# Reshaping a minibinder against a Stenotrophomonas Arc family protein

The target is an Arc family DNA-binding protein from Stenotrophomonas, possibly a single domain of it.

Target sequence: MAKKTETRPATASINPFGLRMQPELRERLEASAALSGRSLNAEIVQRLEASFGHNKRTAFELLRRTIEVVTSTEASLQRMRSDIESYQSGDKAPLAWLTAPGQPQEDKKVLDAARQVLDLIEKDLVKARSFVPVLIEATKSGGPVPEEIYSFLAQA

The site combines a largely hydrophobic helical face with a neighbouring helix and the loop lying between them. We begin with a helical minibinder of 64 residues.

Starting binder: MKKYTYTKIFNLLLDFYKIDPKSISKKEAKEIKKELKKEVKKNGIPGAMSIFVDYIIKKRKLNK

Modelled complex:
């Protein structure tokens, strides 16, 4: 019942399990093993181990991009909040990312629209921040990155 | 999700300036999206929104 674990010499001491595969894939693996001078088992194990390494590198790149999105979005929100404060203050500085010269708008409508824009961006930021621990774990483990993260970053 | 959010912001701006969203062709939308990605990287979200405002004002003049 006890598993044999943590030795690296021969895989003969490890309990086998069955793996079903299409005959064409098995033939490709057998041919590759022959070219490399490895057994079929060693060839498969090497490819699976390499796949985890590839996943770690992919997760790390996605983590880097996500942190860039988070940092850039945080900076944008800080600037936009400051712009709204200036718009409301005695200077009445124009809110350039929402209004245009020669297009007068009610202050209440401008502020309501600005709030709606900030709310949308803040929801994005919360979502992007939530991806960071997931990507850290995938970088460490080589586990898969959820498709949602790929979809979120597609615009970046 | 970020793509979806920019679409919502753009639709909010169109509504703010009372522009029919169906007046935006697929070709125009694709070009705007490309410029948006470039401008967000360069000047952040407020810079990108300023580009949208400029575009919307031009579109409004062309439809009159």
């Amino acid at each position: 019942m006890a598993k044999k674990t943590e030795t690296r010499p021969a895989t003969a001491s490890i309990n086998p399990f069955g793996l079903r595969m299409q005959p064409e894939l098995r033939e490709r693996l057998e041919a590759s093993a022959a070219l490399s001078g490895r057994s079929l088992n060693a060839e498969i194990v090497q490819r699976l181990e390499a796949s985890f390494g590839h996943n770690k590198r992919t997760a790390f790149e996605l983590l880097r991009r996500t942190i860039e999105v988070v940092t850039s979005t945080e900076a944008s929100l800080q600037r936009m909040r400051s712009d709204i404060e200036s718009y409301q203050s005695g200077d009445k500085a124009p809110l350039a990312w929402l209004t245009a010269p020669g297009q007068p708008q009610e202050d209440k409508k401008v502020l309501d629209a600005a709030r709606q824009v900030l709310d949308l961006i803040e929801k994005d930021l919360v979502k992007a921040r939530s991806f960071v621990p997931v990507l850290i774990e995938a970088t460490k483990s080589g586990g898969p990155v959820p498709e949602e993260i790929y979809s979120f970053l597609a615009q970046a | 999700m970020k793509k979806y959010t920019y679409t919502k912001i753009f639709n909010l701006l169109l509504d703010f300036y009372k522009i029919d969203p169906k007046s935006i062709s697929k070709k125009e939308a694709k070009e705007i999206k490309k410029e948006l990605k470039k401008e967000v990287k360069k000047n952040g979200i407020p810079g990108a929104m300023s580009i949208f405002v400029d575009y919307i004002i031009k579109k409004r003049k062309l439809n009159k």

The binder's first helix lays Ile9, Leu12 and Phe16 along the target helix bearing Val110, Ala113, Val117, Leu120 and Ile121. Its third helix reaches from target Ser76 to the loop around Trp97, Leu98 and Gln103. All structures and outcomes here are computed predictions, and no binding has been measured. Each step makes one or more swaps in the parent, the best binder so far, and is judged against it.

## Step 1: Tyr17 to Asp, Ile57 to Leu

Swapping Tyr17 to Asp and Ile57 to Leu is predicted to weaken binding severely. In the parent, Tyr17 hydrogen-bonds to the backbone of target Leu98, while Ile57 rests on target Ala100 and Gln103. The variant cannot be placed reliably. A short carboxylate may suit this loop poorly, though either swap could contribute.

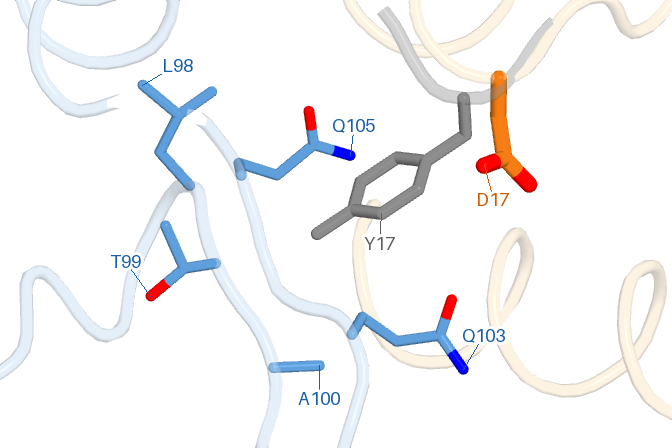
Tyr17 to Asp, overlaid on the parent's pose near target Leu98 and Gln103, with the old side chain gray, the new one orange and target residues blue. These views use one predicted model apiece and draw its polar contacts as dashes; the text counts only contacts that most of the models share.

## Step 2: Tyr17 to His

Tyr17 to His is predicted to strengthen binding, and this becomes the parent. Histidine keeps the hydrogen bond to the target's Leu98 backbone and lies against Thr99 and Ala100 instead of Gln103. Binder Leu13 now reaches Leu98 too, although the third helix loses some contact. The smaller polar ring probably fits the loop more closely.

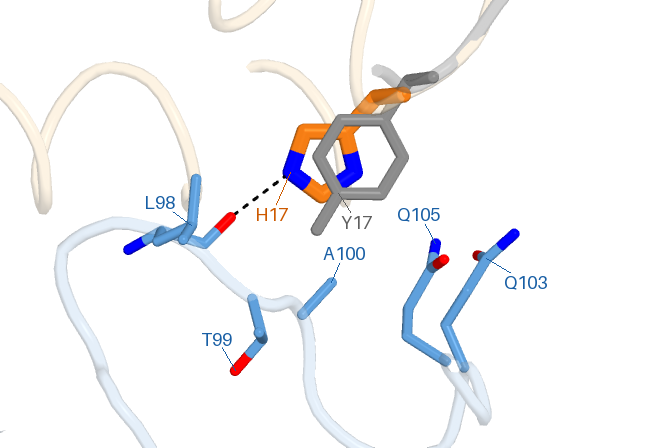
Tyr17 to His beside target Leu98, Thr99, Ala100 and Gln103.

## Step 3: Lys3 to Met

Lys3 to Met is predicted to be harmless but brings no gain, so it is not kept. The lysine only grazes target Gln155, and methionine finds no lasting partner, which suggests there is little here for a hydrophobic side chain to cover.

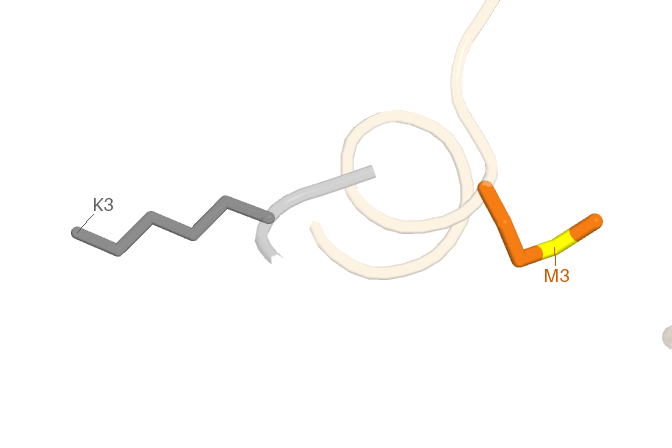
Lys3 to Met, with the old binder overlaid on the new pose and no target residue near enough to draw.

## Step 4: Met1 to Tyr, Tyr6 to Asn, Phe16 to Met

With Met1 to Tyr, Tyr6 to Asn and Phe16 to Met, the modelled interaction gets weaker. Tyr1 picks up target Ser151, while Asn6 gives up a faint contact with the target's C-terminus. Met16 still meets target Gln105, Val110 and Ala113 but loses Leu98 and Thr99. That looser hold on the loop is a plausible cause, though the swaps cannot be separated.

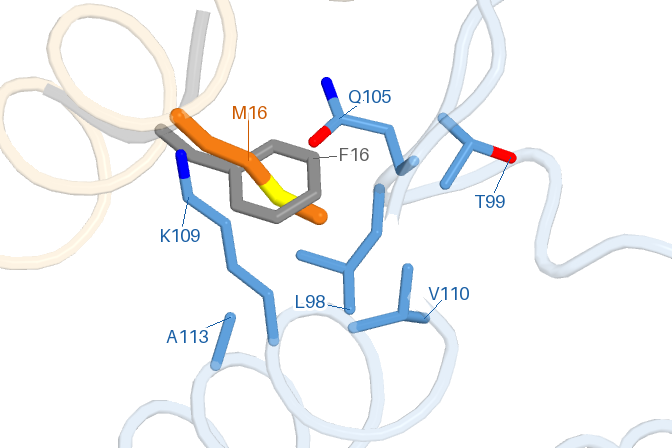
Phe16 to Met among target Leu98, Thr99, Gln105, Val110 and Ala113.

## Step 5: Lys8 to Glu, Leu13 to Val

Together, Lys8 to Glu and Leu13 to Val are predicted to be very damaging. The parent's Lys8 lies on target Leu120 and its Leu13 on target Leu98, but the variant has no dependable binding pose. Valine's shorter reach and lower helix propensity could matter, as could the reversed charge.

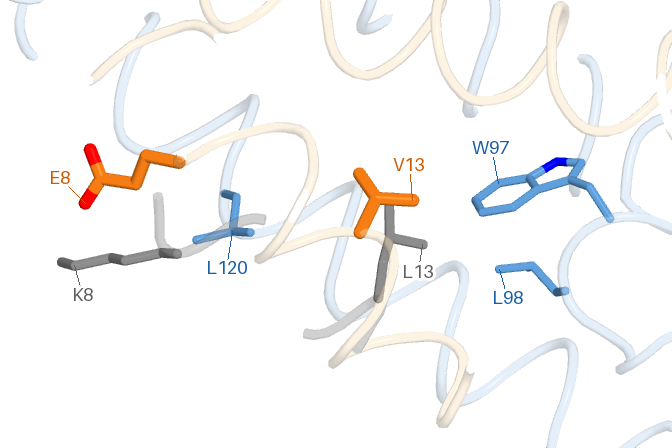
Leu13 to Val and Lys8 to Glu, with target Trp97, Leu98 and Leu120.

## Step 6: Arg60 to Thr

Arg60 to Thr is predicted to be tolerated, and the parent stays. Arginine hydrogen-bonds to target Gln103, whereas threonine makes no persistent contact. The bond seems to be worth little, perhaps because water can replace it.

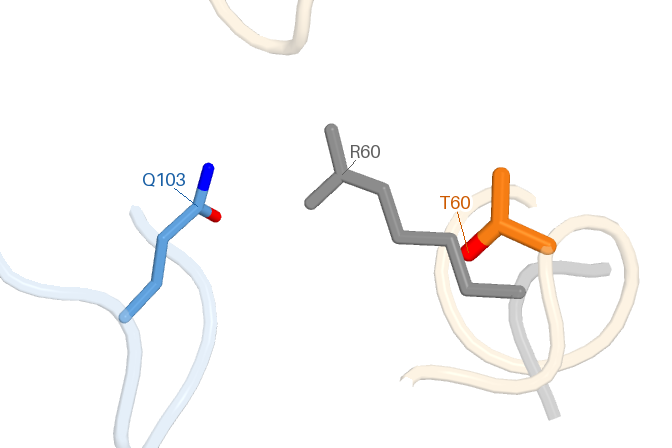
Arg60 to Thr near target Gln103.

## Step 7: Ile45 to Glu, Ile57 to Val

Changing Ile45 to Glu and Ile57 to Val is predicted to diminish binding sharply. Ile45 sits against target Ser76 and Ile121; glutamate hydrogen-bonds to the serine but loses the isoleucine. Val57 only brushes target Ala100 and Pro101, and binder Pro46 loses target Arg79 and Trp97. I suspect the charge placed at a hydrophobic contact, but this pair alone cannot establish that.

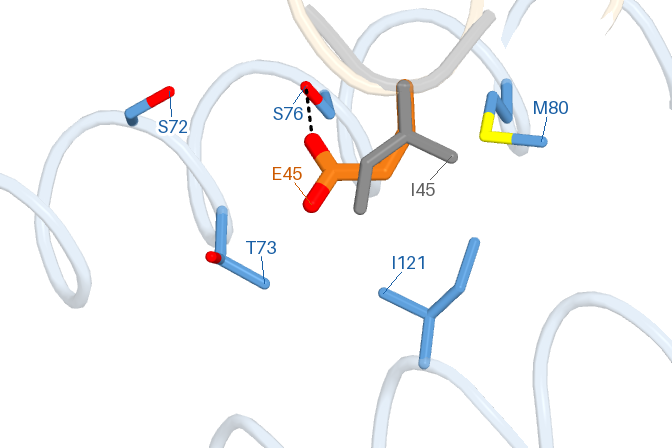
Ile45 to Glu with target Thr73, Ser76, Met80 and Ile121.

## Step 8: Lys18 to Ser

Lys18 to Ser leaves predicted binding about the same and is not carried forward. Lys18 sits near the like charge of target Lys109, and serine removes that pairing without adding a contact of its own. Relieving the repulsion is apparently not enough.

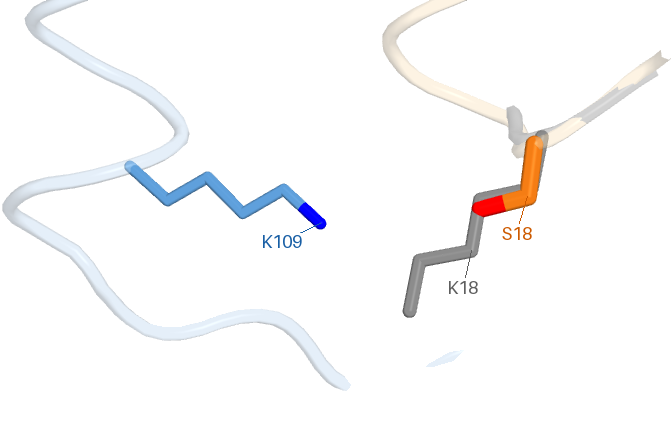
Lys18 to Ser beside target Lys109.

## Step 9: Leu12 to Val, Lys37 to Gln, Val40 to Thr

Leu12 to Val, Lys37 to Gln and Val40 to Thr are jointly predicted to be harmless, leaving the parent in place. Val12 keeps leucine's contacts with target Gln116 and Val117 and adds Ala113. The other two positions lie on the binder's second helix, which hardly meets the target before or after.

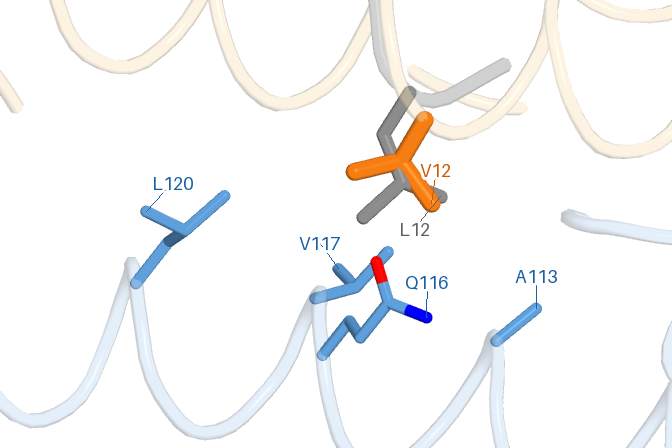
Leu12 to Val against target Ala113, Gln116 and Val117.

## Step 10: Ile9 to Tyr, Leu13 to Met, Lys18 to Trp

After Ile9 to Tyr, Leu13 to Met and Lys18 to Trp, the modelled interaction gets much weaker. No trustworthy pose emerges. In the parent, Ile9 nestles among target Val117, Leu120 and Ile121, where tyrosine may be too bulky. The changes next to target Leu98 and Lys109 may share the blame.

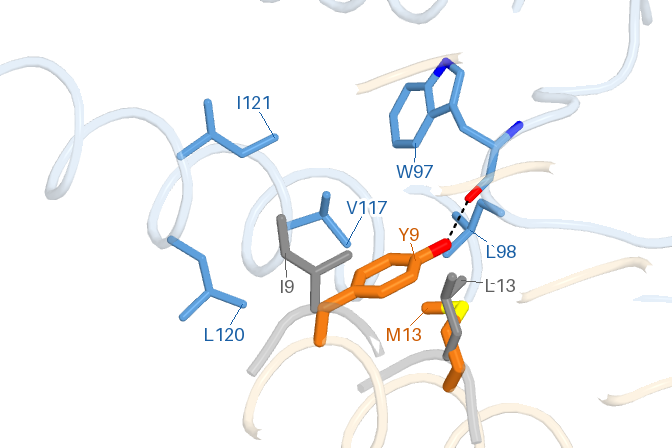
Ile9 to Tyr and Leu13 to Met, with target Leu98, Val117, Leu120 and Ile121.

## Step 11: Leu12 to Val, Phe16 to Leu, Lys18 to Asp

Combining Leu12 to Val, Phe16 to Leu and Lys18 to Asp is predicted to boost binding, and all three enter the parent. Asp18 turns the like-charge pairing with target Lys109 into a salt bridge. Leu16 retains target Leu98, Gln105, Val110 and Ala113, trading Thr99 for Lys109, and Val12 again adds Ala113. On the third helix, Ile45 gains target Thr73 but loses its backbone hydrogen bond to Ser76.

Since Val12 is part of a neutral set in step 9, the salt bridge and the leucine's fit are the likelier contributors, though neither is tested alone.

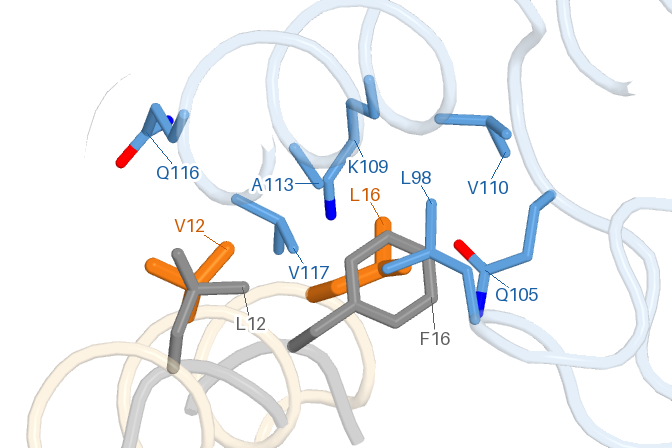
Phe16 to Leu and Leu12 to Val, with target Leu98, Lys109, Val110, Ala113 and Val117.

## Step 12: Ile45 to Ser, Met49 to Arg, Arg60 to Gln

The set of Ile45 to Ser, Met49 to Arg and Arg60 to Gln is predicted to be highly harmful. The binder's placement becomes uncertain. In the parent, Ile45 touches target Thr73, Ser76 and Ile121, and Met49 leans on target Trp97. Given that Arg60 is dispensable in step 6, making these two hydrophobic positions polar is the more probable cause.

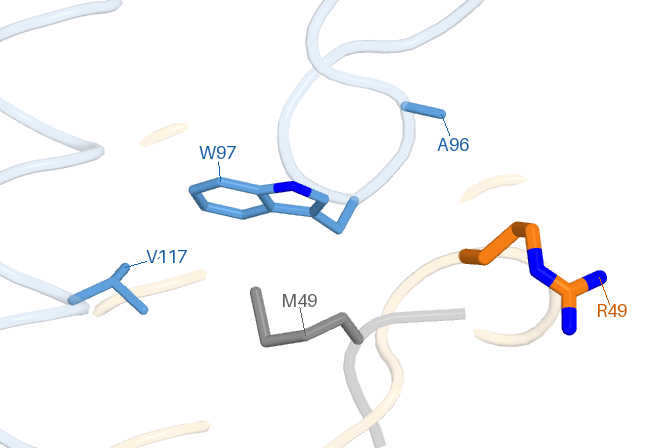
Met49 to Arg, overlaid on the parent's pose near target Ala96, Trp97 and Val117.

## Step 13: Leu16 to His

On its own, Leu16 to His is predicted to weaken binding greatly. Histidine keeps all of leucine's neighbours and even adds hydrogen bonds to the target's Gln105 and Leu98 backbone, so the contacts do not explain the loss. Burying a polar ring against target Val110 and Ala113 may cost more than those bonds repay.

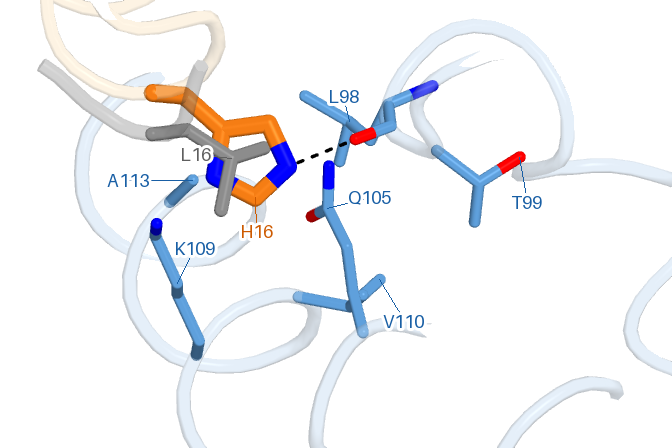
Leu16 to His among target Leu98, Gln105, Val110 and Ala113.

## Step 14: Ile57 to Val

Ile57 to Val is predicted to be tolerated, with no advantage, so isoleucine stays. The shorter side chain keeps target Ala100 and lets go of Pro101. This points to Glu45 as the main problem in step 7, although the parent has since changed.

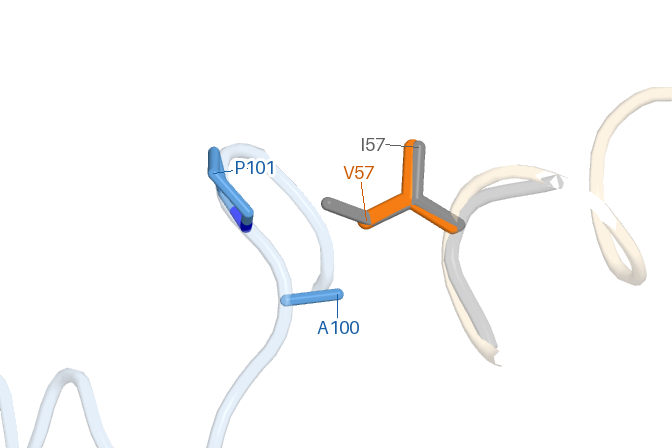
Ile57 to Val beside target Ala100 and Pro101.

## Step 15: His17 to Phe

With His17 to Phe, the modelled interaction gets far weaker. Histidine hydrogen-bonds to the target's Leu98 backbone and Gln105 and touches Thr99. Phenylalanine can form neither bond and only leans on Gln103. Tyrosine and histidine both make the backbone bond, so this position appears to need a hydrogen-bonding group on its ring.

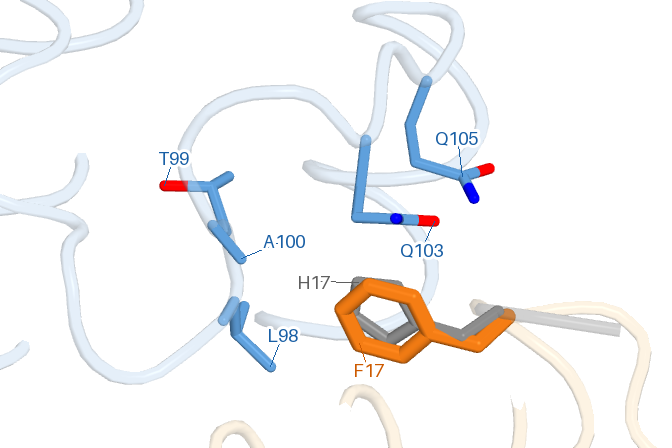
His17 to Phe with target Leu98, Thr99, Gln103 and Gln105.

## Step 16: Ile9 to Tyr, Leu13 to Phe, Leu16 to Trp

Introducing Ile9 to Tyr, Leu13 to Phe and Leu16 to Trp is predicted to diminish binding drastically. The parent's three aliphatic residues cover the target from Leu98 and Val110 to Ile121, and the variant finds no convincing pose. Crowding is a reasonable guess. Tyr9 also appears in step 10, but again with other swaps.

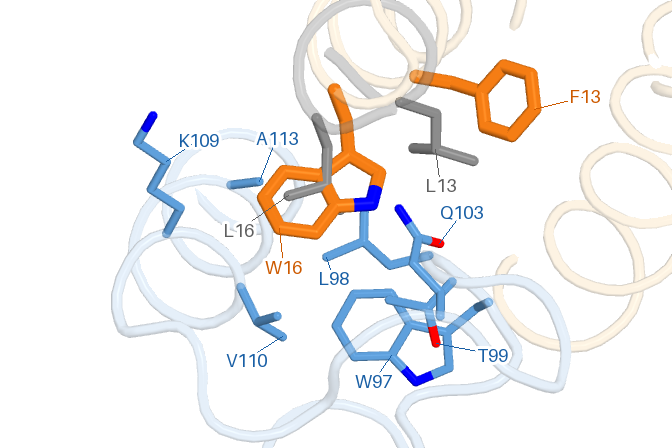
Leu16 to Trp and Leu13 to Phe near target Trp97, Leu98, Val110 and Ala113.

## Step 17: Pro46 to Asp

Pro46 to Asp is predicted to be neutral and is not adopted. Proline only skims target Ser76 and Arg79, whereas aspartate hydrogen-bonds to the first and forms a salt bridge with the second. The cost of stripping water from these groups, or Ile45's lost contact with Ser76, may cancel the gain.

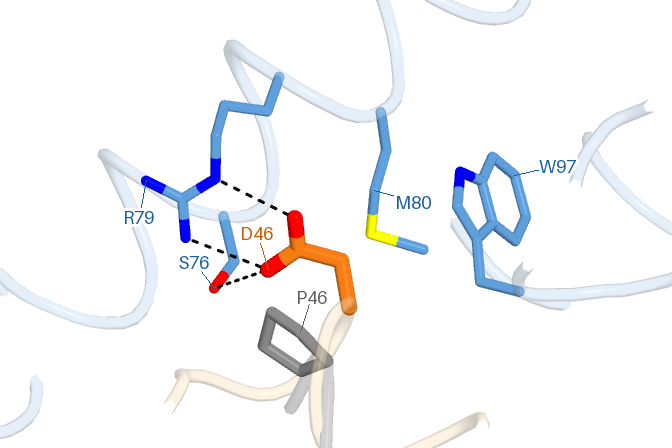
Pro46 to Asp beside target Ser76 and Arg79.

## Step 18: Met49 to Pro, Val53 to Met

Pairing Met49 to Pro with Val53 to Met leaves the modelled interaction about as strong, and the parent stands. Pro49 still touches target Trp97, and Met53 extends beyond Trp97 and Leu98 to Thr99 and Ala100. Meanwhile binder Ile45 loses target Thr73 and Ser76, so gains and losses may balance.

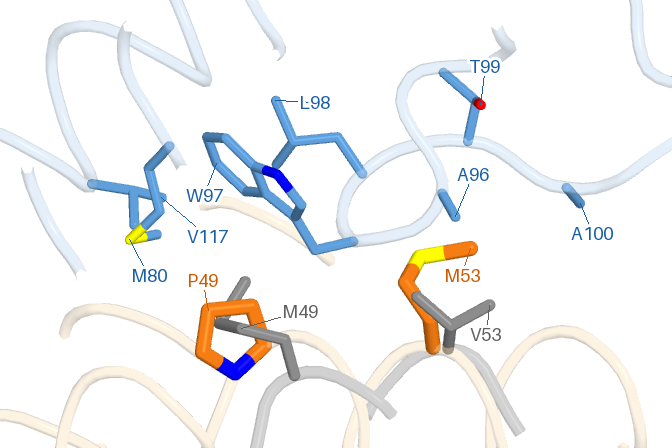
Val53 to Met and Met49 to Pro, with target Trp97, Leu98, Thr99 and Ala100.

## Step 19: Lys2 to Tyr, Tyr4 to Glu

Lys2 to Tyr with Tyr4 to Glu is predicted to be advantageous, and both are kept. Tyr2 preserves the backbone hydrogen bond to target Asp124 and the contact with Phe152. It also settles against target Asp124, Lys127 and Glu148, hydrogen-bonding to the last. Position 4 has no stable target contact before or after, so the new ring is the likelier source, though an indirect effect of Glu4 remains possible.

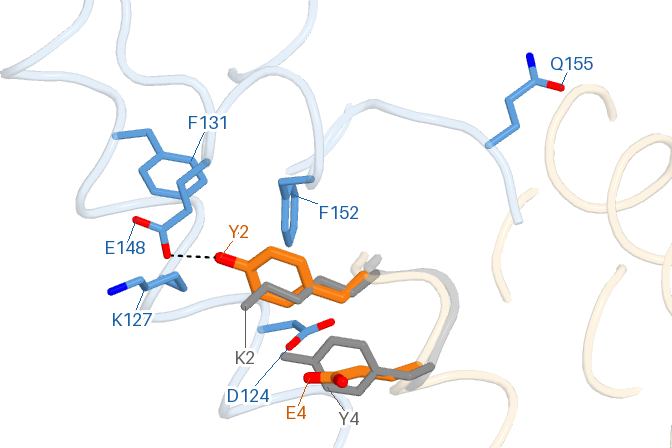
Lys2 to Tyr and Tyr4 to Glu, with target Asp124, Lys127, Glu148 and Phe152.

## The final design

The step 19 design is the best of the run and is predicted to bind far more strongly than the start, with a confidently modelled interface. It carries Lys2 to Tyr, Tyr4 to Glu, Leu12 to Val, Phe16 to Leu, Tyr17 to His and Lys18 to Asp.

Final binder: MYKETYTKIFNVLLDLHDIDPKSISKKEAKEIKKELKKEVKKNGIPGAMSIFVDYIIKKRKLNK

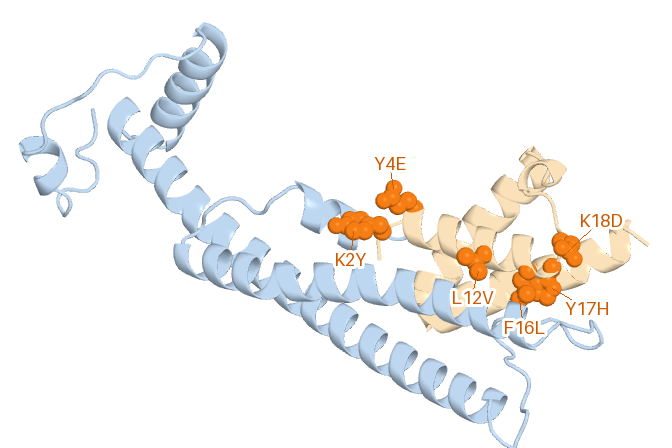
The whole final complex, with the target pale blue, the binder pale orange and side chains that differ from the start as orange spheres.

## What this target wants

The predictions favor a stripe of moderately sized aliphatic side chains at binder positions 9, 12, 13 and 16, facing target Leu98 and the helix from Val110 to Ile121. Hydrophobic residues at binder positions 45, 49 and 53 complete the surface against target Ile121, Trp97 and Leu98.

Around this core, the best-supported polar choice is histidine at position 17, bonded to the target's Leu98 backbone. Aspartate at 18, opposite target Lys109, and tyrosine at 2, against target Glu148 and Phe152, are also favored, though each arrives with other swaps. Positions 3, 46, 57 and 60 tolerate the single swaps tried, and an extra hydrogen bond or salt bridge does not always improve predicted binding.

The predictions argue against a polar ring at 16 and a ring that cannot hydrogen-bond at 17. With less certainty, because the swaps come in groups, they also disfavor polar or charged residues at 45 and 49 and crowding the first helix's stripe with large aromatics.